# Varying a nanobody against peptide deformylase

The target is peptide deformylase from the Rhizobium/Agrobacterium group: MTVRKIVSSLNRMLRQRSALVSLEDRTIGALVKDMLDTMYAAGGLGLAAVQIGVLKQVIVVDLSGGVPPSPQIFINPEVIEASGEQVVFREGCLSLPGVMVNVKRPANVHVRYRSIDGEVSEIMAHGLLAICLQHEIDHLDGVLITDHVSPEEF

The starting nanobody, numbered sequentially rather than by an antibody scheme: EVQLVESGGGVVQPGRSLRLSCAASGFSISSYNMHWVRQAPGKGLEWIGNILYLDYKMYNPSLKSLVTISRDDSTNTLYLQMNSLRAEDTAIYYCARSDGKSQYPYDFDYWGKGTLVTVSS

In silico complex, binder last:
């Protein structure tokens, strides 16, 4: 079990674009294990690799509330289609402790990704999953929830 | 066609150990989140633990010291090792597969038929 330190939003690393993961990258298994350990220890619903200091396009999500856990792993995720319908959700972030932001996002997204076994997969995400995937994919592009509001709201 | 078949149940004395098996067909267990769940007489479902790819395992905290989940990819078989069995461990034991997409507890896409374990002196 390896719980990693979560990178603060003040760290410029969170503004970096994460690198695509090649099929030949043998380190992804260990990375995912660390990410899951870290997400669960912090009580988060999702985590991007950059939040533990790794600039690779890997995210993990578990919306189950923990018993039984239902982790999902997304490698090189890409939103390929987003709904015109929008929803506002009050979001937090493990890299922004104590901060909650009302964020407007597409209500539904079609995400293409690579599963841990290397296969290309797609998911039609709705509800909380759609919000979480967009939140975590934003991290891979150096985007924080605070980017979705005016500076006056801080 | 996806099938899960549990075996290895039976009557066992308190304090003994037992290993249950779940033979999977129609898919590779290494590619899915596999679970063990039990249901004691007159009780609800109780999650025991799971195993993901790369042997990432999680256990119900109340059972963590008593159980071990493993798998054998060459035989496509999931295992539950139970130690120091108690009368309260009497239950039907199920293996189940998650596709990782449900937000509801116990909403697994495939379940075995279960195997009965009776712990009695």
């Amino acid at each position: 079990m390896t719980v990693r330190k979560i990178v603060s939003s003040l760290n410029r690393m969170l503004r970096q674009r994460s690198a695509l993961v090649s099929l030949e990258d043998r380190t992804i298994g260990a990375l995912v294990k660390d990410m899951l350990d870290t997400m669960y220890a912090a009580g988060g619903l999702g985590l991007a690799a950059v939040q533990i200091g790794v600039l690779k396009q890997v995210i993990v999500v578990d919306l189950s509330g923990g018993v039984p856990p239902s982790p999902q792993i997304f490698i090189n995720p890409e939103v390929i289609e987003a709904s015109g319908e929008q929803v506002v959700f009050r979001e937090g972030c493990l890299s922004l402790p104590g901060v909650m932001v009302n964020v407007k996002r597409p209500a539904n997204v079609h995400v293409r990704y690579r599963s841990i076994d290397g296969e290309v997969s797609e998911i039609m995400a709705h509800g909380l999953l759609a919000i979480c995937l967009q939140h975590e994919i934003d991290h891979l592009d150096g985007v924080l929830i605070t980017d979705h509001v005016s500076p006056e709201e801080f | 066609e996806v099938q899960l078949v549990e075996s290895g149940g039976g009557v066992v004395q308190p304090g003994r150990s037992l290993r249950l098996s779940c033979a999977a067909s129609g898919f590779s267990i290494s590619s899915y989140n596999m679970h063990w769940v039990r249901q004691a007489p007159g009780k609800g479902l109780e999650w025991i633990g799971n195993i993901l790819y790369l042997d990432y395992k999680m256990y119900n905290p109340s059972l963590k010291s008593l159980v071990t989940i493993s798998r054998d990819d060459s035989t496509n078989t999931l295992y539950l090792q139970m130690n120091s069995l108690r009368a309260e461990d009497t239950a039907i034991y199920y293996c189940a597969r998650s596709d990782g997409k449900s937000q509801y507890p116990y909403d697994f896409d495939y379940w075995g038929k279960g195997t009965l374990v009776t712990v009695s002196s």

All structures and outcomes here are computed predictions about the interface, not measurements.

## CDR2 and the target's helix

The binder's Tyr56 lies against the target's Lys33, Leu36 and Asp37, hydrogen bonding to the last. Does Y56G leave binding intact?

Prediction: No, it impairs binding severely. No reliable bound arrangement emerges, probably because glycine gives up both the ring's packing and the hydrogen bond.

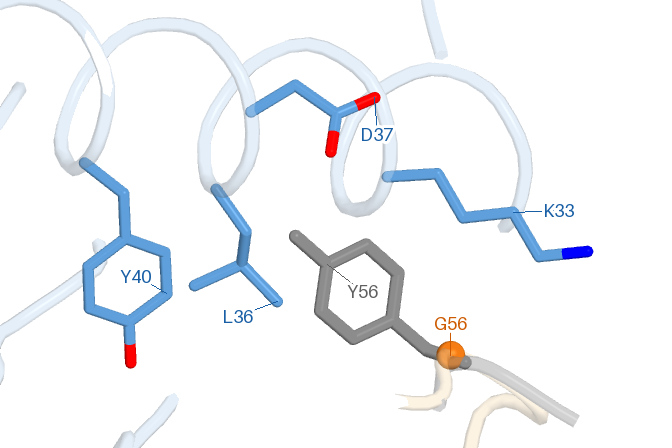
Y56G overlaid on the earlier pose, with the old side chain gray, the new residue orange and target Lys33, Leu36, Asp37 and Tyr40 blue. Dashes in these pictures mark polar contacts in a single prediction; a bond that most other predictions lack is treated as absent in the text.

The binder's Met58 rests on the target's Tyr40 and Pro69. Does M58N make a weaker binder?

Prediction: Yes, much weaker, and its placement is uncertain. Short, polar asparagine is likely a poor partner for these two rings.

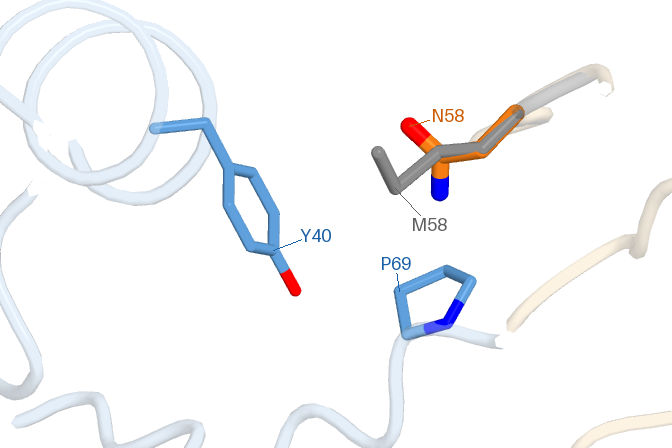
M58N overlaid on the earlier pose, beside target Tyr40 and Pro69.

The binder's Leu54 touches the target's Gly29 and makes a backbone hydrogen bond to Lys33. How does L54F affect recognition?

Prediction: Recognition improves greatly. Phe54 keeps that bond and reaches the target's Val32, Lys33, Leu36, Ile73 and Ile116, suggesting that the ring fills a largely hydrophobic hollow. Elsewhere, binder Asn60 meets target Val67, while binder Gly100 loses a backbone hydrogen bond to target Gln72. This becomes the best design so far.

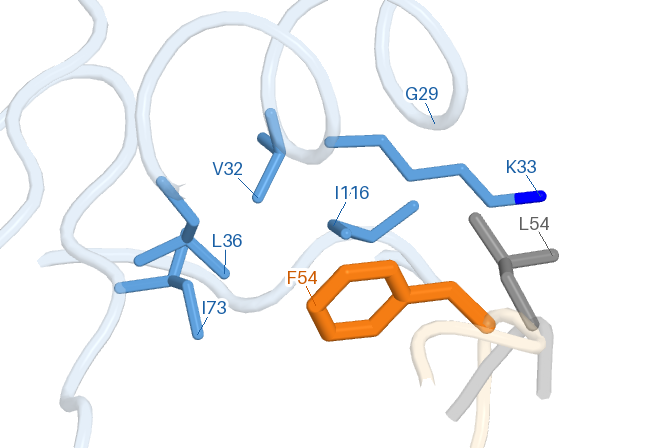
L54F among target Val32, Lys33, Leu36, Ile73 and Ile116.

## The acidic patch and the CDR2 contacts

In CDR3, Gly100 now only grazes the target's Pro71 and Gln72. Does adding G100K preserve binding?

Prediction: Yes, and it improves it. Lys100 forms salt bridges with the target's Asp117 and Glu119, so complementary charge is the likely reason. Binder Gln103 and Tyr104 also gain backbone hydrogen bonds to target Ser70. The best design so far, on which the next variant builds, is now L54F/G100K.

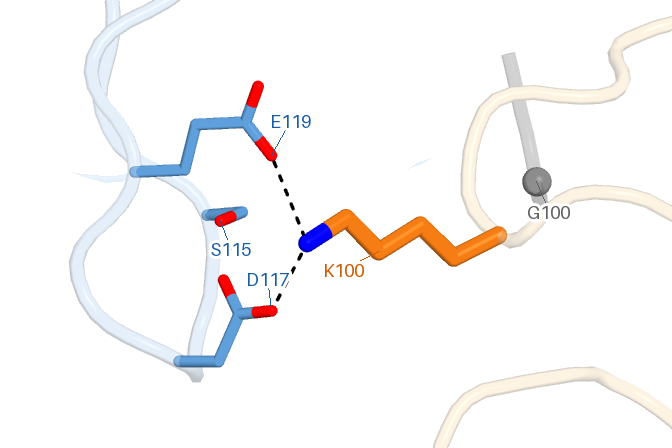
G100K beside target Ser115, Asp117 and Glu119.

The binder's Tyr53 leans on the target's Ile116 and Asp117, while Phe54 occupies the hollow. Does Y53L/F54Y weaken the binder?

Prediction: Yes, drastically, leaving no dependable model of the complex. Leucine may cover too little surface, or the new hydroxyl may be costly to bury, but the two effects cannot be separated.

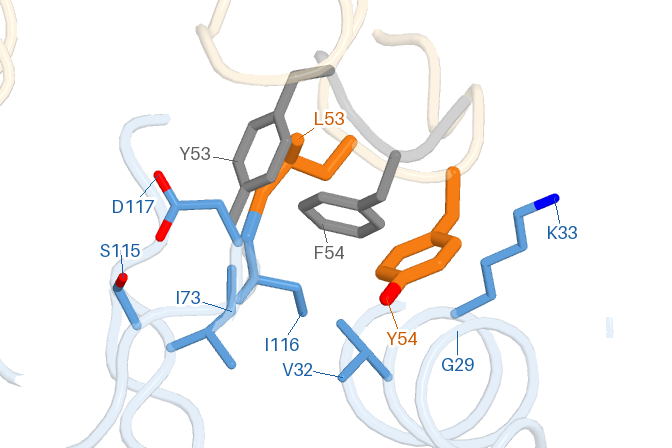
Y53L/F54Y with target Val32, Lys33, Ile73, Ile116 and Asp117.

The binder's Met58 now contacts the target's Tyr40, Pro69 and Pro71. What does M58F do to recognition?

Prediction: Recognition suffers badly. Phenylalanine touches the same three residues, and CDR2 gains contacts, but CDR3 loses links to the target's Ser64 and Ser70. A rigid ring may fit less comfortably here than flexible methionine.

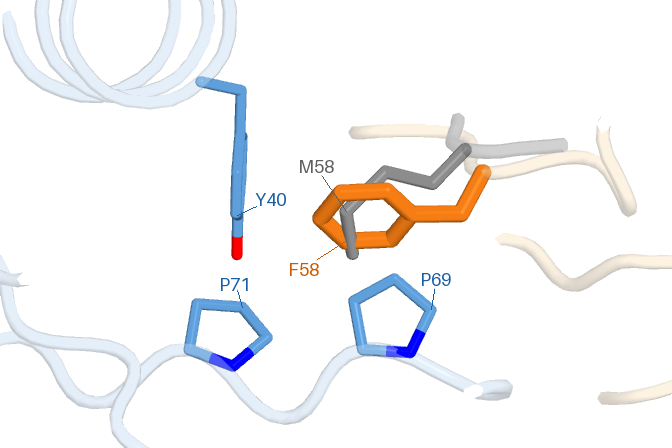
M58F against target Tyr40, Pro69 and Pro71.

The binder's Lys100 pairs with the target's Asp117 and Glu119. Does binding hold up under K100F?

Prediction: No, it is impaired. Phe100 settles against the target's Ser115, both salt bridges vanish, and binder Tyr53 and Gln103 lose contacts. Neutral bulk seems a poor replacement for positive charge.

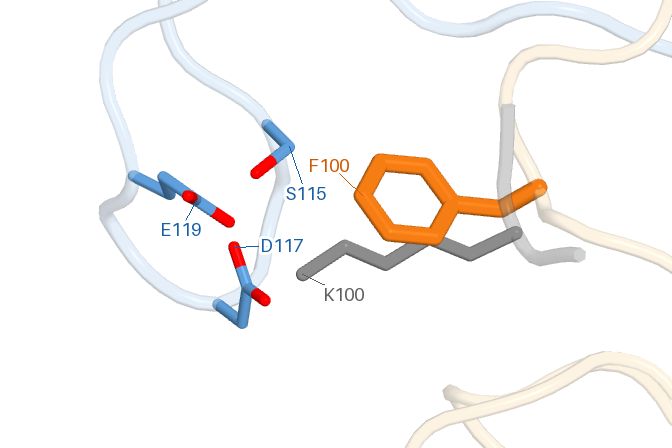
K100F beside target Ser115, Asp117 and Glu119.

The binder's Asp55 makes only glancing contact with the target's Lys33. Is the D55G variant a weaker binder?

Prediction: Not weaker, just about equivalent. Glycine is equally peripheral, suggesting that the aspartate contributes little. The substitution is not carried forward.

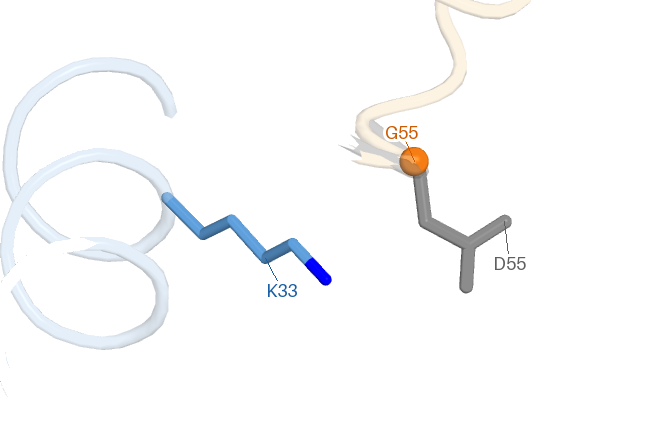
D55G near target Lys33.

Y53F/D55I alters both the binder's Tyr53, which touches target Ile116 and Asp117, and its Asp55, which skims target Lys33. How does recognition respond?

Prediction: It suffers heavily. Phe53 keeps Ile116 but loses Asp117, and Ile55 stays marginal. Binder Lys100 also loses its bridge to target Glu119, and binder Tyr104 its bond to target Ser70. The missing hydroxyl is a plausible cause, although tolerating glycine at 55 does not mean tolerating isoleucine.

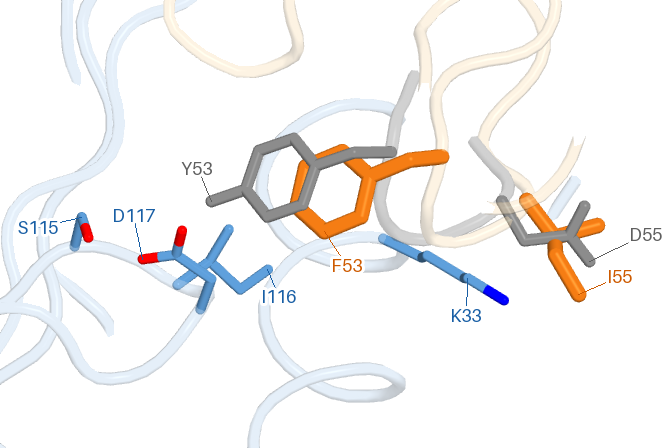
Y53F/D55I with target Lys33, Ile116 and Asp117.

## Along the target's proline-rich loop

Pro105 in CDR3 sits against the target's Ser64 and Pro68. Does P105R leave binding intact?

Prediction: Yes, essentially untouched. Arginine keeps both contacts and adds the target's Gly66 and Val67, perhaps offsetting the loss of binder Tyr104's bond to target Ser70. The best design so far retains proline.

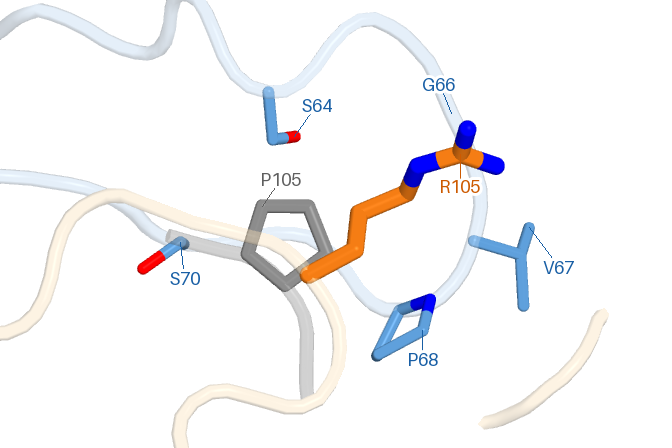
P105R along target Ser64, Gly66, Val67 and Pro68.

The binder's Leu52 hardly reaches the target's Pro71, while its Pro105 meets target Ser64 and Pro68. Does L52W/P105L make a weaker binder?

Prediction: Yes, far weaker, with no trustworthy placement on the target. Tryptophan might crowd the interface, but this variant alone cannot assign blame.

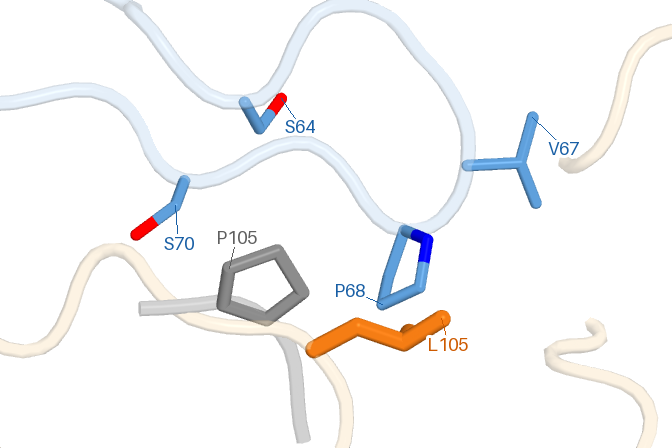
P105L overlaid on the earlier pose, near target Ser64, Val67, Pro68 and Ser70.

D55S/P105I replaces the binder's aspartate near target Lys33 and its proline on target Ser64 and Pro68. What is the effect on recognition?

Prediction: Recognition falls sharply. Both new residues keep the old partners, while binder Tyr104 loses its bond to target Ser70. P105R loses that bond without harm, so contacts alone do not explain the drop.

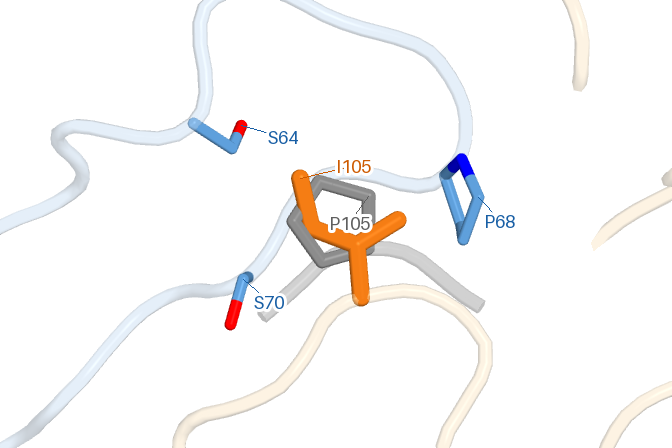
P105I beside target Ser64, Pro68 and Ser70.

Does P105L alone, replacing the proline that rests on target Ser64 and Pro68, preserve binding?

Prediction: No, it impairs binding greatly. Leucine keeps only Pro68, and binder Tyr104 again loses its hydrogen bond. This substitution could therefore account for the L52W/P105L result by itself. Branched hydrophobic side chains may sit awkwardly where compact proline or flexible arginine fits.

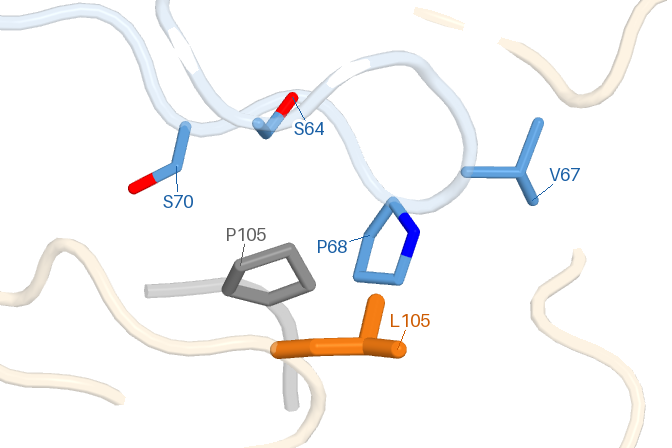
P105L beside target Ser64, Val67, Pro68 and Ser70.

The binder's Met58 nestles against target Tyr40, Pro69 and Pro71, while its Ser102 brushes target Ser70, Pro71 and Gln72. Does M58F/S102F weaken binding?

Prediction: Yes, by a wide margin. Phe58 keeps its partners, Phe102 only skims Ser70, and binder Tyr104's hydrogen bond disappears. M58F is already damaging alone, and the second ring offers no rescue.

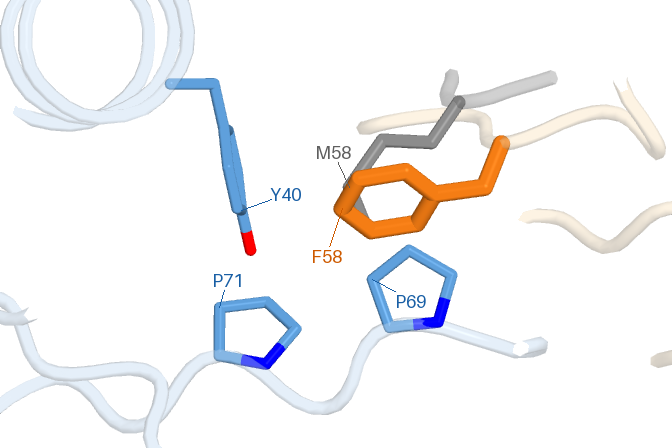
M58F with target Tyr40, Pro69 and Pro71.

The binder's Gln103 contacts target Gln72 and makes a backbone hydrogen bond to Ser70, while its Tyr106 lies on target Pro68. How does Q103G/Y106W affect recognition?

Prediction: Recognition improves. Gly103 has only faint contact with Ser70 and Gln72, and Trp106 stays on Pro68. The larger ring may cover the proline better, or glycine may relax CDR3, but neither substitution is tested alone. Both join the best design so far.

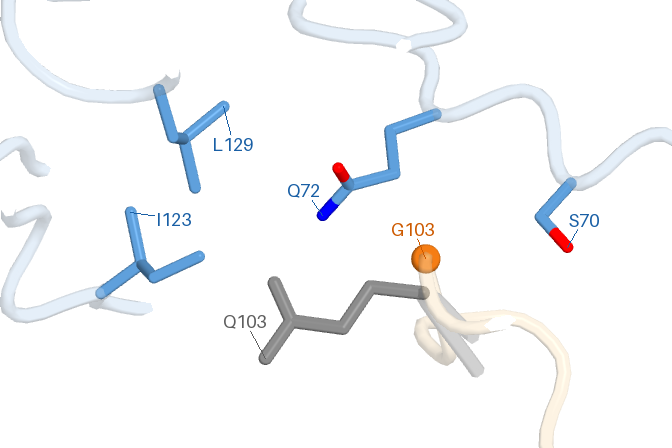
Q103G near target Ser70, Gln72, Ile123 and Leu129.

With CDR3 altered, the binder's Met58 still touches target Tyr40, Pro69 and Pro71. Does M58F leave binding intact in this setting?

Prediction: No, it impairs binding severely. The partners are unchanged and offer no explanation, though the repeated result points to a mismatch of shape.

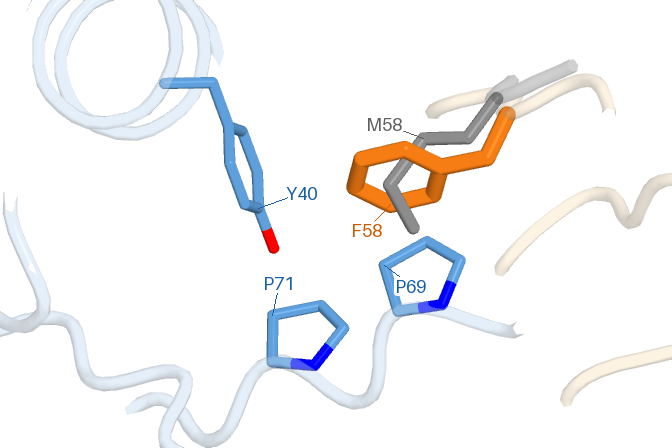
M58F next to target Tyr40, Pro69 and Pro71.

## The whole interface

The best design overall carries L54F/G100K/Q103G/Y106W and is predicted to bind far better than the start, with a confidently modelled interface.

Its sequence: EVQLVESGGGVVQPGRSLRLSCAASGFSISSYNMHWVRQAPGKGLEWIGNILYFDYKMYNPSLKSLVTISRDDSTNTLYLQMNSLRAEDTAIYYCARSDKKSGYPWDFDYWGKGTLVTVSS

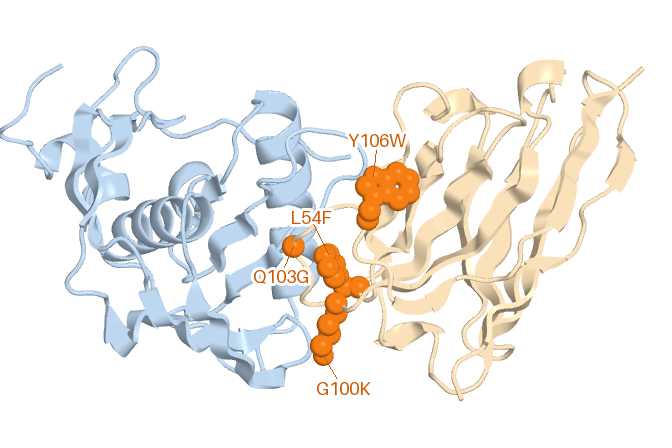
The final complex, with the target pale blue, the binder pale orange and side chains that differ from the start as orange spheres.

In CDR2, the predictions favor phenylalanine at 54 for the target's hydrophobic hollow, tyrosine at 56 to lie along the helix and hydrogen bond to target Asp37, and flexible methionine at 58 against target Tyr40, Pro69 and Pro71. Tyrosine looks safest at 53, although it is only ever replaced alongside another residue.

In CDR3, they favor positive charge at 100, facing target Asp117 and Glu119, the latter also bridged by binder Lys101. The target's Pro68 is covered by the binder's framework Trp47, Pro105 and Trp106, with the last favored in combination with Gly103.

Glycine at binder position 55 and arginine at 105 are tolerated without predicted gain. The predictions argue against glycine at 56, asparagine or phenylalanine at 58, phenylalanine at 100, and leucine or possibly isoleucine at 105. Added hydrophobic bulk appears to help only where the target has a matching space for it.